The target was a GPP34 family phosphoprotein from Dermatophilaceae.

Target sequence: MTAAVVDQMLVLGTSPEGRHAVTDLPCLVAGAAFADLALAGRLACPGRTVRVEDETPTGHPVLDEVLANVATVRVPRTPWRWVFDCARPVLGAERRRLVDEGVLGAEEDTVLGMLPRVRHPLLDVPLRDEILERVRTVVLADDVTAARDEARPDTRMLLSLLGTTHHPRRTAAALVPELDARRLRARLGDASTPHWVTTGTARAITLANAARAGAH

Starting minibinder sequence: SEEDDDKIEDELHPLVVEAATTGSAEAIERTLRHIARVGESNPERGADMLPFFLRVMRSFANN

Modelled complex:
Amino acid sequence: MTAAVVDQMLVLGTSPEGRHAVTDLPCLVAGAAFADLALAGRLACPGRTVRVEDETPTGHPVLDEVLANVATVRVPRTPWRWVFDCARPVLGAERRRLVDEGVLGAEEDTVLGMLPRVRHPLLDVPLRDEILERVRTVVLADDVTAARDEARPDTRMLLSLLGTTHHPRRTAAALVPELDARRLRARLGDASTPHWVTTGTARAITLANAARAGAH
Amino acid sequence: SEEDDDKIEDELHPLVVEAATTGSAEAIERTLRHIARVGESNPERGADMLPFFLRVMRSFANN
Repeated sequence: MTAAVVDQMLVLGTSPEGRHAVTDLPCLVAGAAFADLALAGRLACPGRTVRVEDETPTGHPVLDEVLANVATVRVPRTPWRWVFDCARPVLGAERRRLVDEGVLGAEEDTVLGMLPRVRHPLLDVPLRDEILERVRTVVLADDVTAARDEARPDTRMLLSLLGTTHHPRRTAAALVPELDARRLRARLGDASTPHWVTTGTARAITLANAARAGAH
Repeated sequence: SEEDDDKIEDELHPLVVEAATTGSAEAIERTLRHIARVGESNPERGADMLPFFLRVMRSFANN
């Protein structure tokens, strides 16, 4: 019944046309995978590096691959490094999984005229609407902090991760059009709780944005 | 120590962000010197950090 945070983030961040509905989607999806592993008691960050608390597989193949990678690394790494390095592999693996489950589609496209490109349109719109309603219930509440405190742990983590984006204008337009970007940022701030996963995700997004800016 | 290793990993972030933001030879050299210093006292950590930094810098090369 309850979908993993990684499932929810990818579904929420994917449009029926297969575009990113939120900014920073790769880092947000990887951060969501680490959030699931933290919620499931598999990973912790007692200092500045990610540590394995329990190697037992969760049963979610994407999460279990991440868990295995953390468990086999020779030197511990920080959350921001893990999120940055995992962003593209986790996004790709989770897309394939949700295509196999019929939640996303897979459409080939030759936009550049030479190389095939695969898009992943959202197919399970009712699932997205369920997830979105839980997010909107908190974000649009008169008392955001109280609404957050009543929300499920997975919804609280999803909100905290959405708050790590540097450019909330697209997120506002797609998910909460009643609010402009400034108001959405403020409400996501009120909805957020401190966590090593969300701090790491924000820092990974900083690096990813720096990398994109330098490439232009 | 373990606490020193945690601090060393965390200090990498601002160096890599500056190198990625500016692309300047000075910022890249500072990051490489940090990784080299790490490698002198902790060879496994230095060997882990260097490929990561090179992947970040390759995304900017020749753009």

Nothing was measured in a laboratory: every structure and outcome here is a computed prediction.

The first step changed binder Glu2 to Arg and Phe52 to Pro, and was predicted to impair binding. In helix 1, a salt bridge to target Arg51 gave way to two neighboring positive charges. In helix 3, Phe52 had rested against target Trp80, Arg81, Phe84 and Asp85, whereas proline, which also tends to break helices, reached only Arg81. Either mutation could have been responsible. The starting design remained the reference, the best design so far and the basis for each new variant.

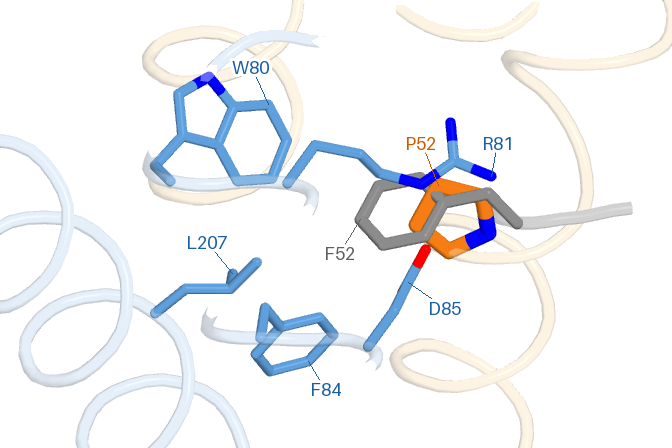
Binder Phe52 to Pro beside target Trp80, Arg81, Phe84 and Asp85, with the old side chain gray, the new one orange and target residues blue. Dashes in these pictures mark polar contacts in a single prediction; a bond that most other predictions lack is treated as absent in the text.

Pairing Phe52 to Ile with Asn63 to Met was predicted to be strongly deleterious. The variant could not be placed reliably on the target, so its contacts were unknown. Isoleucine may have been a poor substitute for the broad aromatic ring, but the change at Asn63, which had touched target Ala215, could also have contributed.

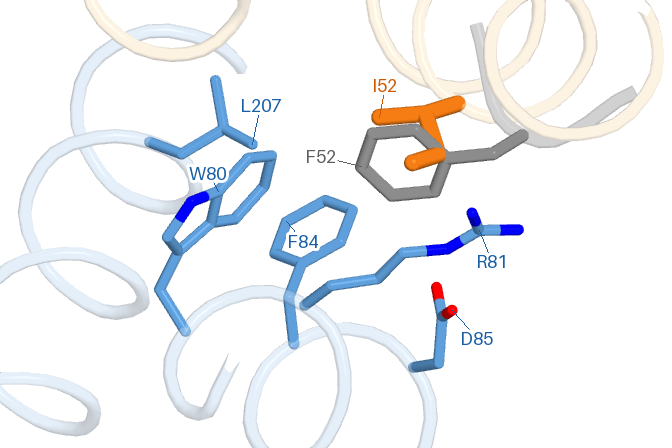
Binder Phe52 to Ile, with target Trp80, Arg81, Phe84 and Leu207.

The mutation Asp48 to Glu was predicted to destabilize the complex. Glutamate kept the salt bridges to target Arg77 and Arg81 but lost the packing against Val75 and a backbone hydrogen bond with Arg81. Binder Asp6 also lost its hydrogen bond to target Thr49. Since the charge was unchanged, the extra methylene group probably spoiled the fit.

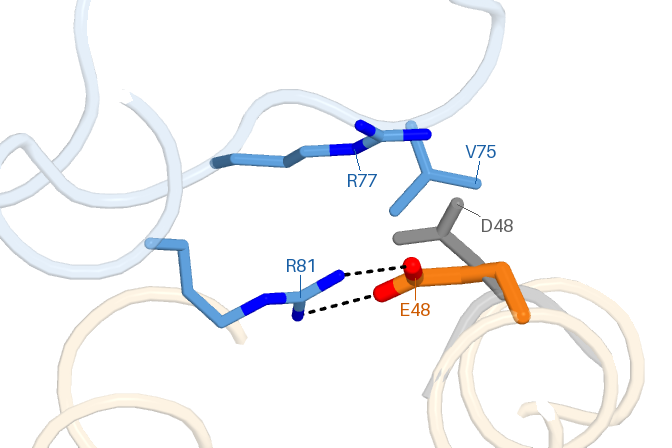
Binder Asp48 to Glu among target Val75, Arg77 and Arg81.

Changing His13 to Gln was predicted to be neutral, and the reference stayed as it was. Both residues lay against target Trp80 and Arg203 and formed a hydrogen bond to the Arg203 backbone. Glutamine resembles histidine in reach and hydrogen bonding, which likely let it do the same job.

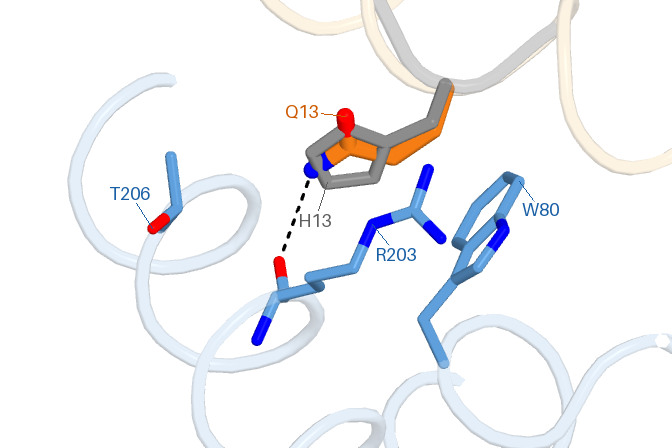
Binder His13 to Gln near target Trp80, Arg203 and Thr206.

Together, Asp48 to Tyr and Met49 to Glu were predicted to impair binding. Tyrosine contacted target Val75, Arg77 and Arg81 and hydrogen bonded to Arg77, but could not form aspartate's salt bridges. Glu49 did pair with Arg81, which methionine had only grazed. That new bridge apparently failed to offset the losses, which extended to helix 1: binder Asp6 gave up its bonds to target Thr49 and Arg51, and binder Leu12 left target Trp80.

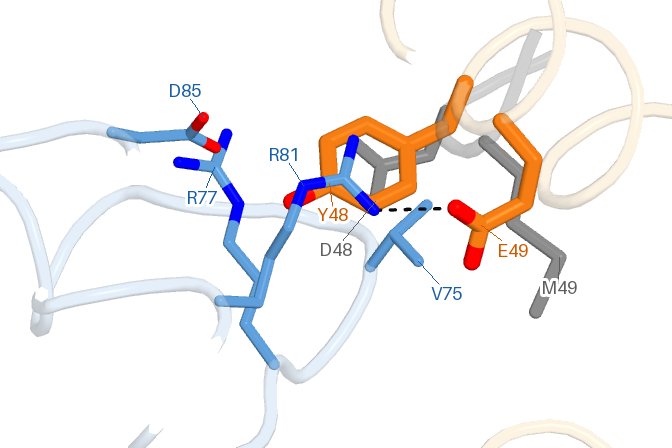
Binder Asp48 to Tyr and Met49 to Glu, with target Val75, Arg77, Arg81 and Asp85.

The next step, Ala20 to Val, was predicted to leave binding about the same and was not retained. The larger side chain kept the contact with target Ala210 and also reached Ala211, while binder Val56 lost contact with target Leu207. The gain and the loss may have canceled.

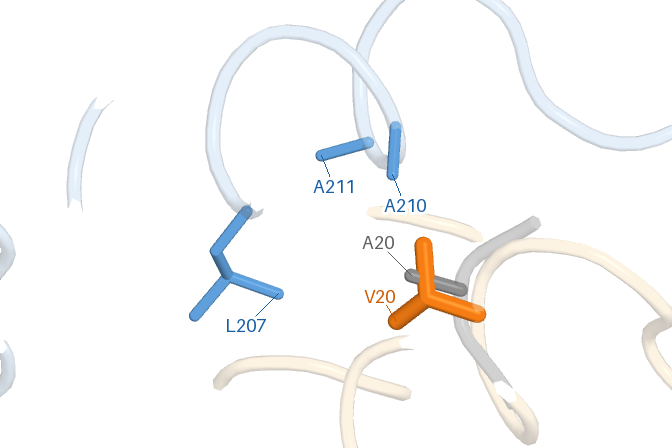
Binder Ala20 to Val alongside target Leu207, Ala210 and Ala211.

Combining Glu9 to Leu with Asp48 to Glu was predicted to destabilize the complex severely. No dependable bound arrangement emerged. In the reference, Glu9 had touched target Thr49 and Thr78 and, like Asp48, formed a salt bridge with target Arg81. Because Asp48 to Glu alone had cost less, removing the charge at position 9 probably added to the damage.

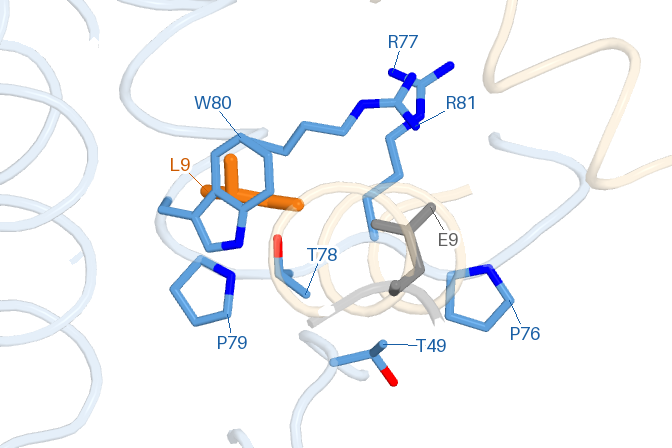
Binder Glu9 to Leu, overlaid on the reference pose, near target Thr49, Thr78, Trp80 and Arg81.

A variant carrying Val17 to Ala and Asn63 to Leu was predicted to impair binding greatly. Val17 had nestled against Thr206 and Leu207 on a target helix, whereas alanine only brushed Leu207 and Ala210. Leu63 made no lasting contact in place of asparagine's with target Ala215. Thinner packing along this helix was a plausible cause, though the two effects could not be separated.

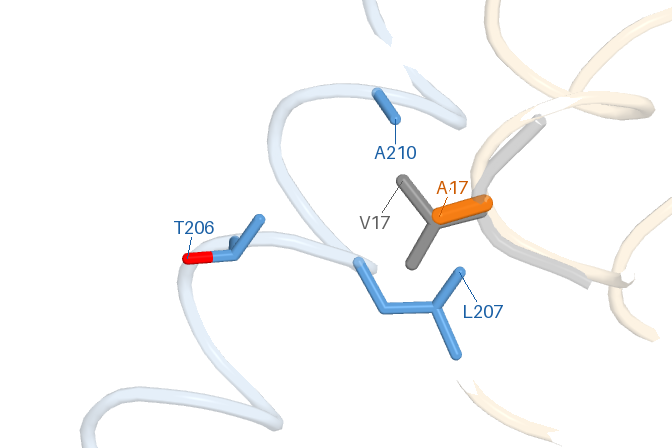
Binder Val17 to Ala opposite target Thr206, Leu207 and Ala210.

Changing Ser59 to Arg was predicted to improve binding. Serine had scarcely reached target Ala211, but arginine extended to lie against target Phe84. Its long hydrocarbon stem and flat guanidinium group suit an aromatic surface, so the benefit probably came from packing. This variant became the reference.

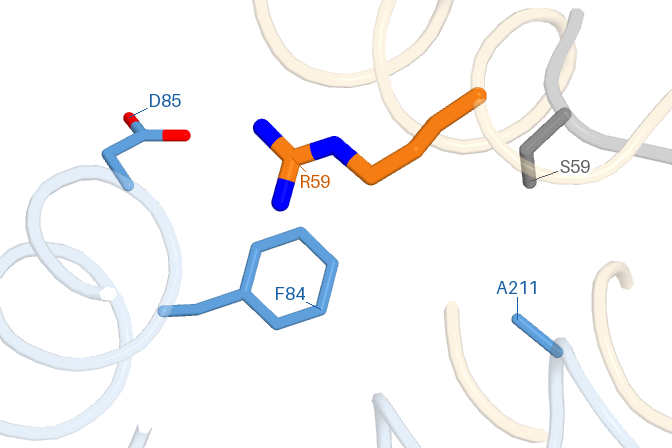
Binder Ser59 to Arg, with target Phe84, Asp85 and Ala211.

On that background, Val56 to Ser was predicted to be highly deleterious. Valine had spanned target Phe84 and Leu207, and with serine the binder had no well-defined position on the target. A small polar side chain presumably covered this hydrophobic patch poorly.

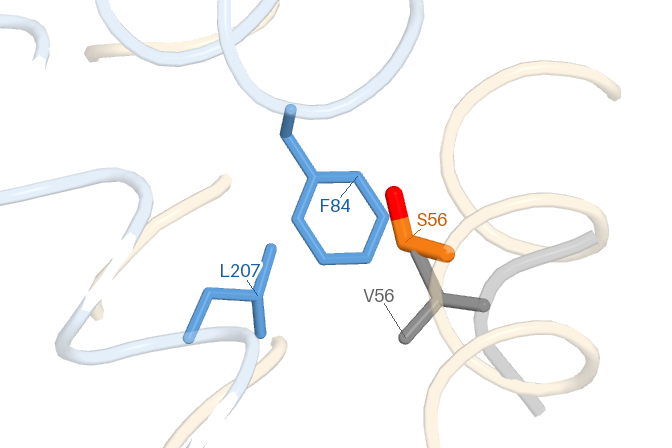
Binder Val56 to Ser, superimposed on the reference pose, beside target Phe84 and Leu207.

The mutations Glu44 to Arg and Phe52 to Ile were jointly predicted to destabilize the complex greatly. The model was too uncertain to supply new contacts. Glu44 had sat at the fringe of target Arg74 and Val75, where a positive charge might be repelled. Both variants containing Ile52 had now fared very badly, which suggested, without isolating it, a need for the ring that lay against target Trp80 and Phe84.

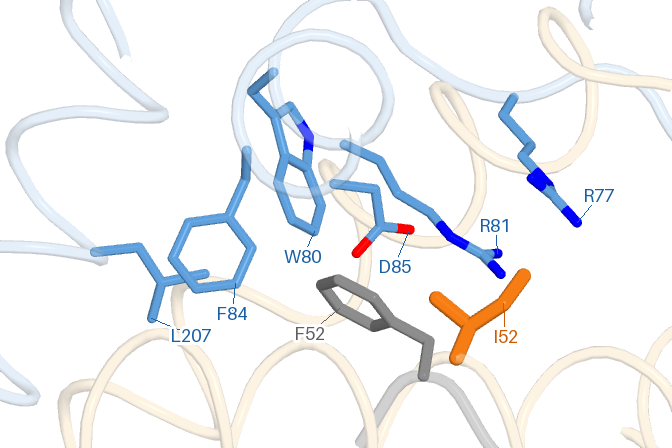
Binder Phe52 to Ile, laid over the reference pose, among target Trp80, Arg81, Phe84 and Asp85.

Introducing Asp6 to Glu with Phe60 to Ala was predicted to be beneficial. Glu6 reproduced aspartate's interactions, packing against target Arg48 and Thr49, hydrogen bonding to Thr49 and the Arg48 backbone, and pairing with Arg51. Phe60 had only skimmed target Ala211 and Ala215 in the reference, whereas alanine settled against Ala211. Binder Phe52 also gained contact with target Leu207, and binder Asn63 with target Arg212. Less bulk may have let helix 3 sit closer, but neither mutation was tested alone. Both joined Arg59 in the new reference.

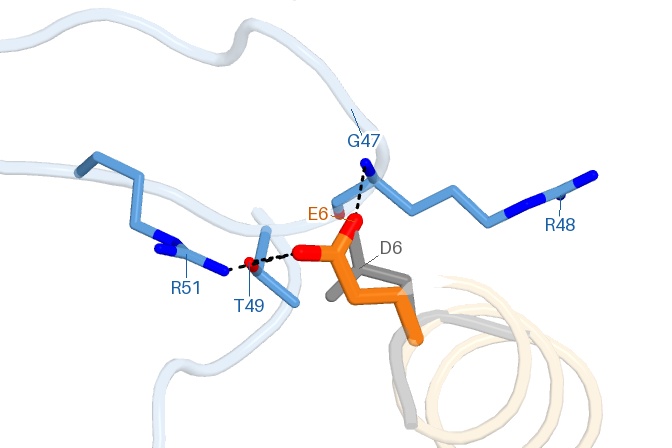
Binder Asp6 to Glu next to target Gly47, Arg48, Thr49 and Arg51.

The following step, Phe52 to Trp plus Val56 to Ser, was predicted to impair binding. Tryptophan kept most of phenylalanine's packing and hydrogen bonded to target Asp85, but serine lost target Leu207 and hardly met Phe84. Binder Arg55 also lost its salt bridge to Asp85. The penalty was milder than for Ser56 alone, so the larger ring may have partly compensated, although the reference had changed in between.

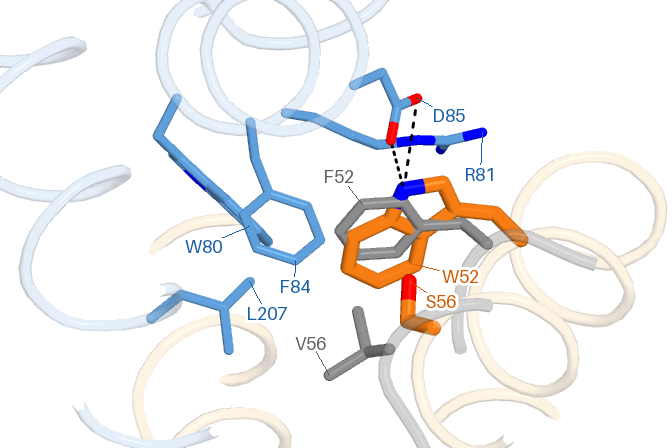
Binder Phe52 to Trp and Val56 to Ser, with target Trp80, Phe84, Asp85 and Leu207.

With Arg45 to Leu and Phe52 to Arg, binding was predicted to be severely impaired. The variant yielded no trustworthy model of the complex. Arg45 had hydrogen bonded to the backbone of target Pro76, and that bond may have been lost. Arg52 would have brought a positive charge into a largely hydrophobic site beside target Arg81, another likely cost.

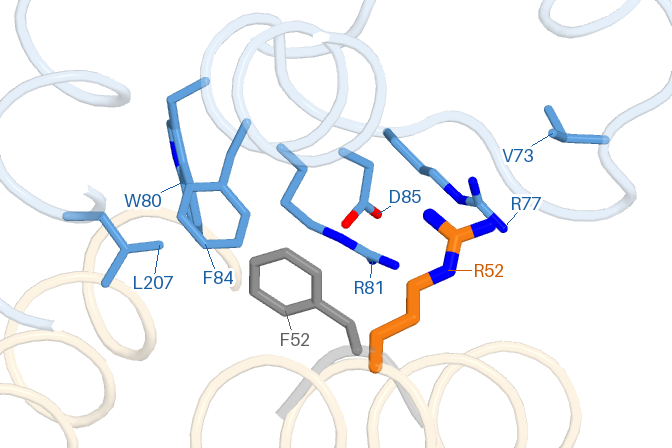
Binder Phe52 to Arg, overlaid on the reference pose, near target Trp80, Arg81, Phe84 and Leu207.

Two mutations in helix 1, Glu2 to Pro and Asp10 to Pro, were together predicted to be strongly deleterious. Pro2 lost the salt bridge to target Arg51. Pro10 still touched target Arg48 and kept a backbone hydrogen bond with Arg203, but lacked aspartate's salt bridges to both and its hydrogen bond to Trp80. Binder Leu12 and Phe52 lost packing as well. New hydrogen bonds from binder Glu9 to target Thr78 evidently did not compensate, and a proline within the helix may have added strain.

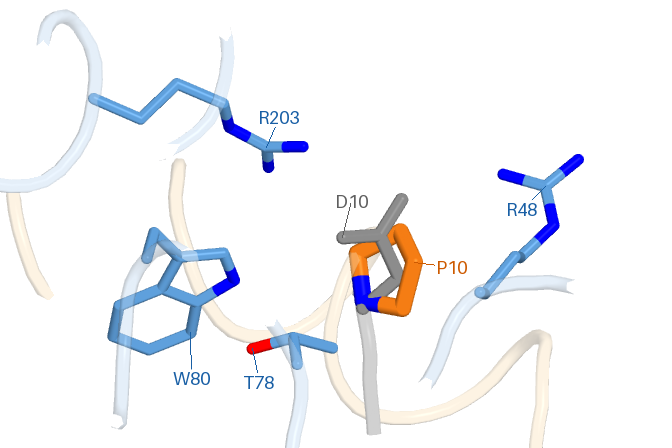
Binder Asp10 to Pro, with target Arg48, Thr78, Trp80 and Arg203.

Changing His13 to Glu and Glu44 to Tyr was predicted to destabilize the complex sharply. Glu13 gained a salt bridge to target Arg203 but lost the hydrogen bond to its backbone and the contact with Thr206. Tyr44 merely leaned on target Arg74, where glutamate had formed a salt bridge. Binder Leu12 also parted from target Trp80, and binder Val17 from target Thr206 and Leu207. The new charge pair seemed a poor exchange for these losses.

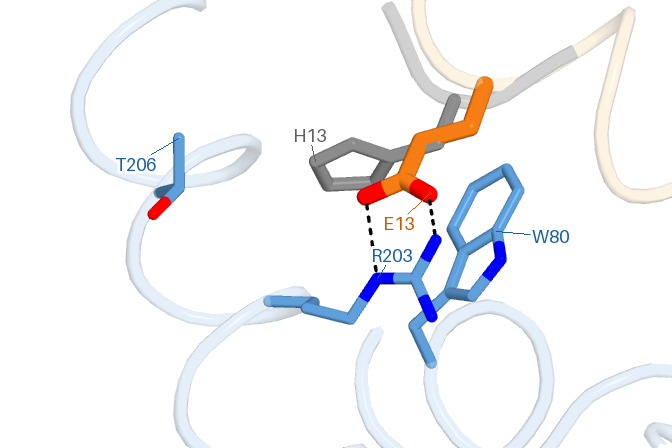
Binder His13 to Glu beside target Trp80, Arg203 and Thr206.

On its own, Glu2 to Ser was predicted to be neutral, leaving the reference in place. The salt bridge to target Arg51 disappeared, as did the contact between binder Phe52 and target Leu207. The bridge was perhaps dispensable because binder Glu6 also engaged Arg51.

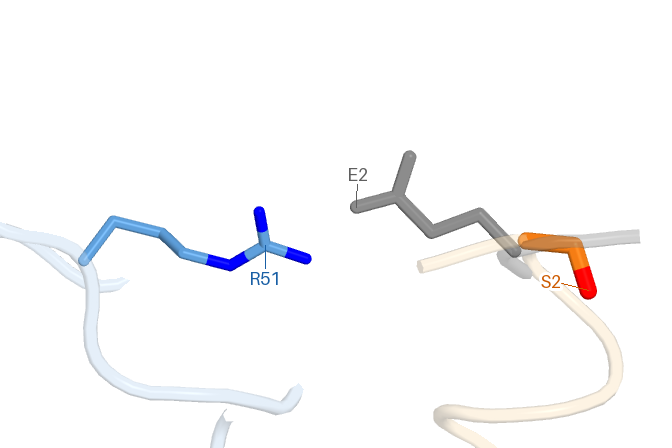
Binder Glu2 to Ser, with target Arg51.

The combination of Glu2 to Gln and Asn63 to Ile was predicted to have little effect on binding and was not adopted. Neither new residue held a persistent contact. Glu2's bridge to target Arg51 was lost, along with Asn63's hydrogen bond to the target Ala211 backbone and its packing against Arg212. Chain ends often fray, which could explain why these interactions counted for little.

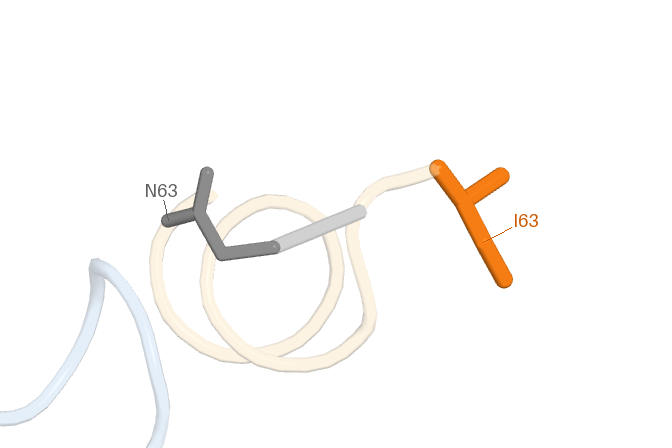
Binder Asn63 to Ile, with the old binder superimposed on the new pose and no target residue near enough to draw.

The best design overall carried Asp6 to Glu, Ser59 to Arg and Phe60 to Ala, and was predicted to bind far better than the starting design.

Final sequence: SEEDDEKIEDELHPLVVEAATTGSAEAIERTLRHIARVGESNPERGADMLPFFLRVMRRAANN

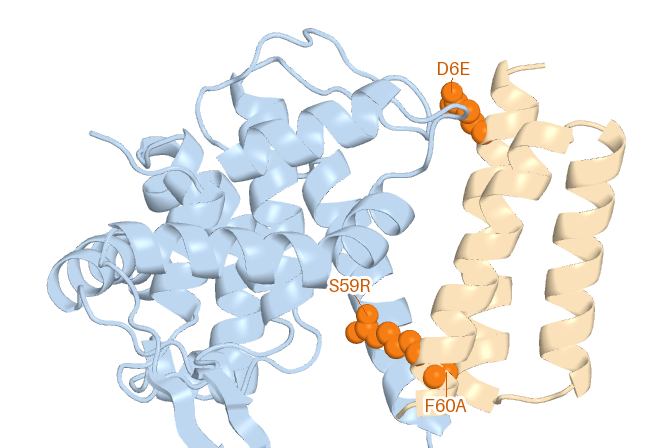
The final complex, with the target pale blue, the binder pale orange and the changed side chains Glu6, Arg59 and Ala60 as orange spheres.

The predictions favored a binder that covered the target's hydrophobic patch of Trp80, Phe84 and Leu207. On binder helix 3, that meant a nonpolar Val56, a long side chain such as Arg59 reaching target Phe84, and probably an aromatic ring at position 52, although that position was never changed alone. A small residue appeared to suit position 60. On helix 1, Leu12, Val16 and Val17 extended the nonpolar cover, while either histidine or glutamine at position 13 supplied a hydrogen bond to the target backbone.

Around this patch, the predictions favored acidic residues facing the target's arginines: binder Glu6 with Arg51, Glu9 with Arg81, Asp10 with Arg48 and Arg203, Glu44 with Arg74, and Asp48 with Arg77 and Arg81. Binder position 20 and the terminal positions 2 and 63 tolerated some variation. The clearest things to avoid were a small polar residue at position 56 and a longer acid at position 48. Paired mutations also argued, less directly, against nonaromatic residues at position 52, prolines within the helices, trimming Val17, and removing the acids at positions 9, 10 and 48.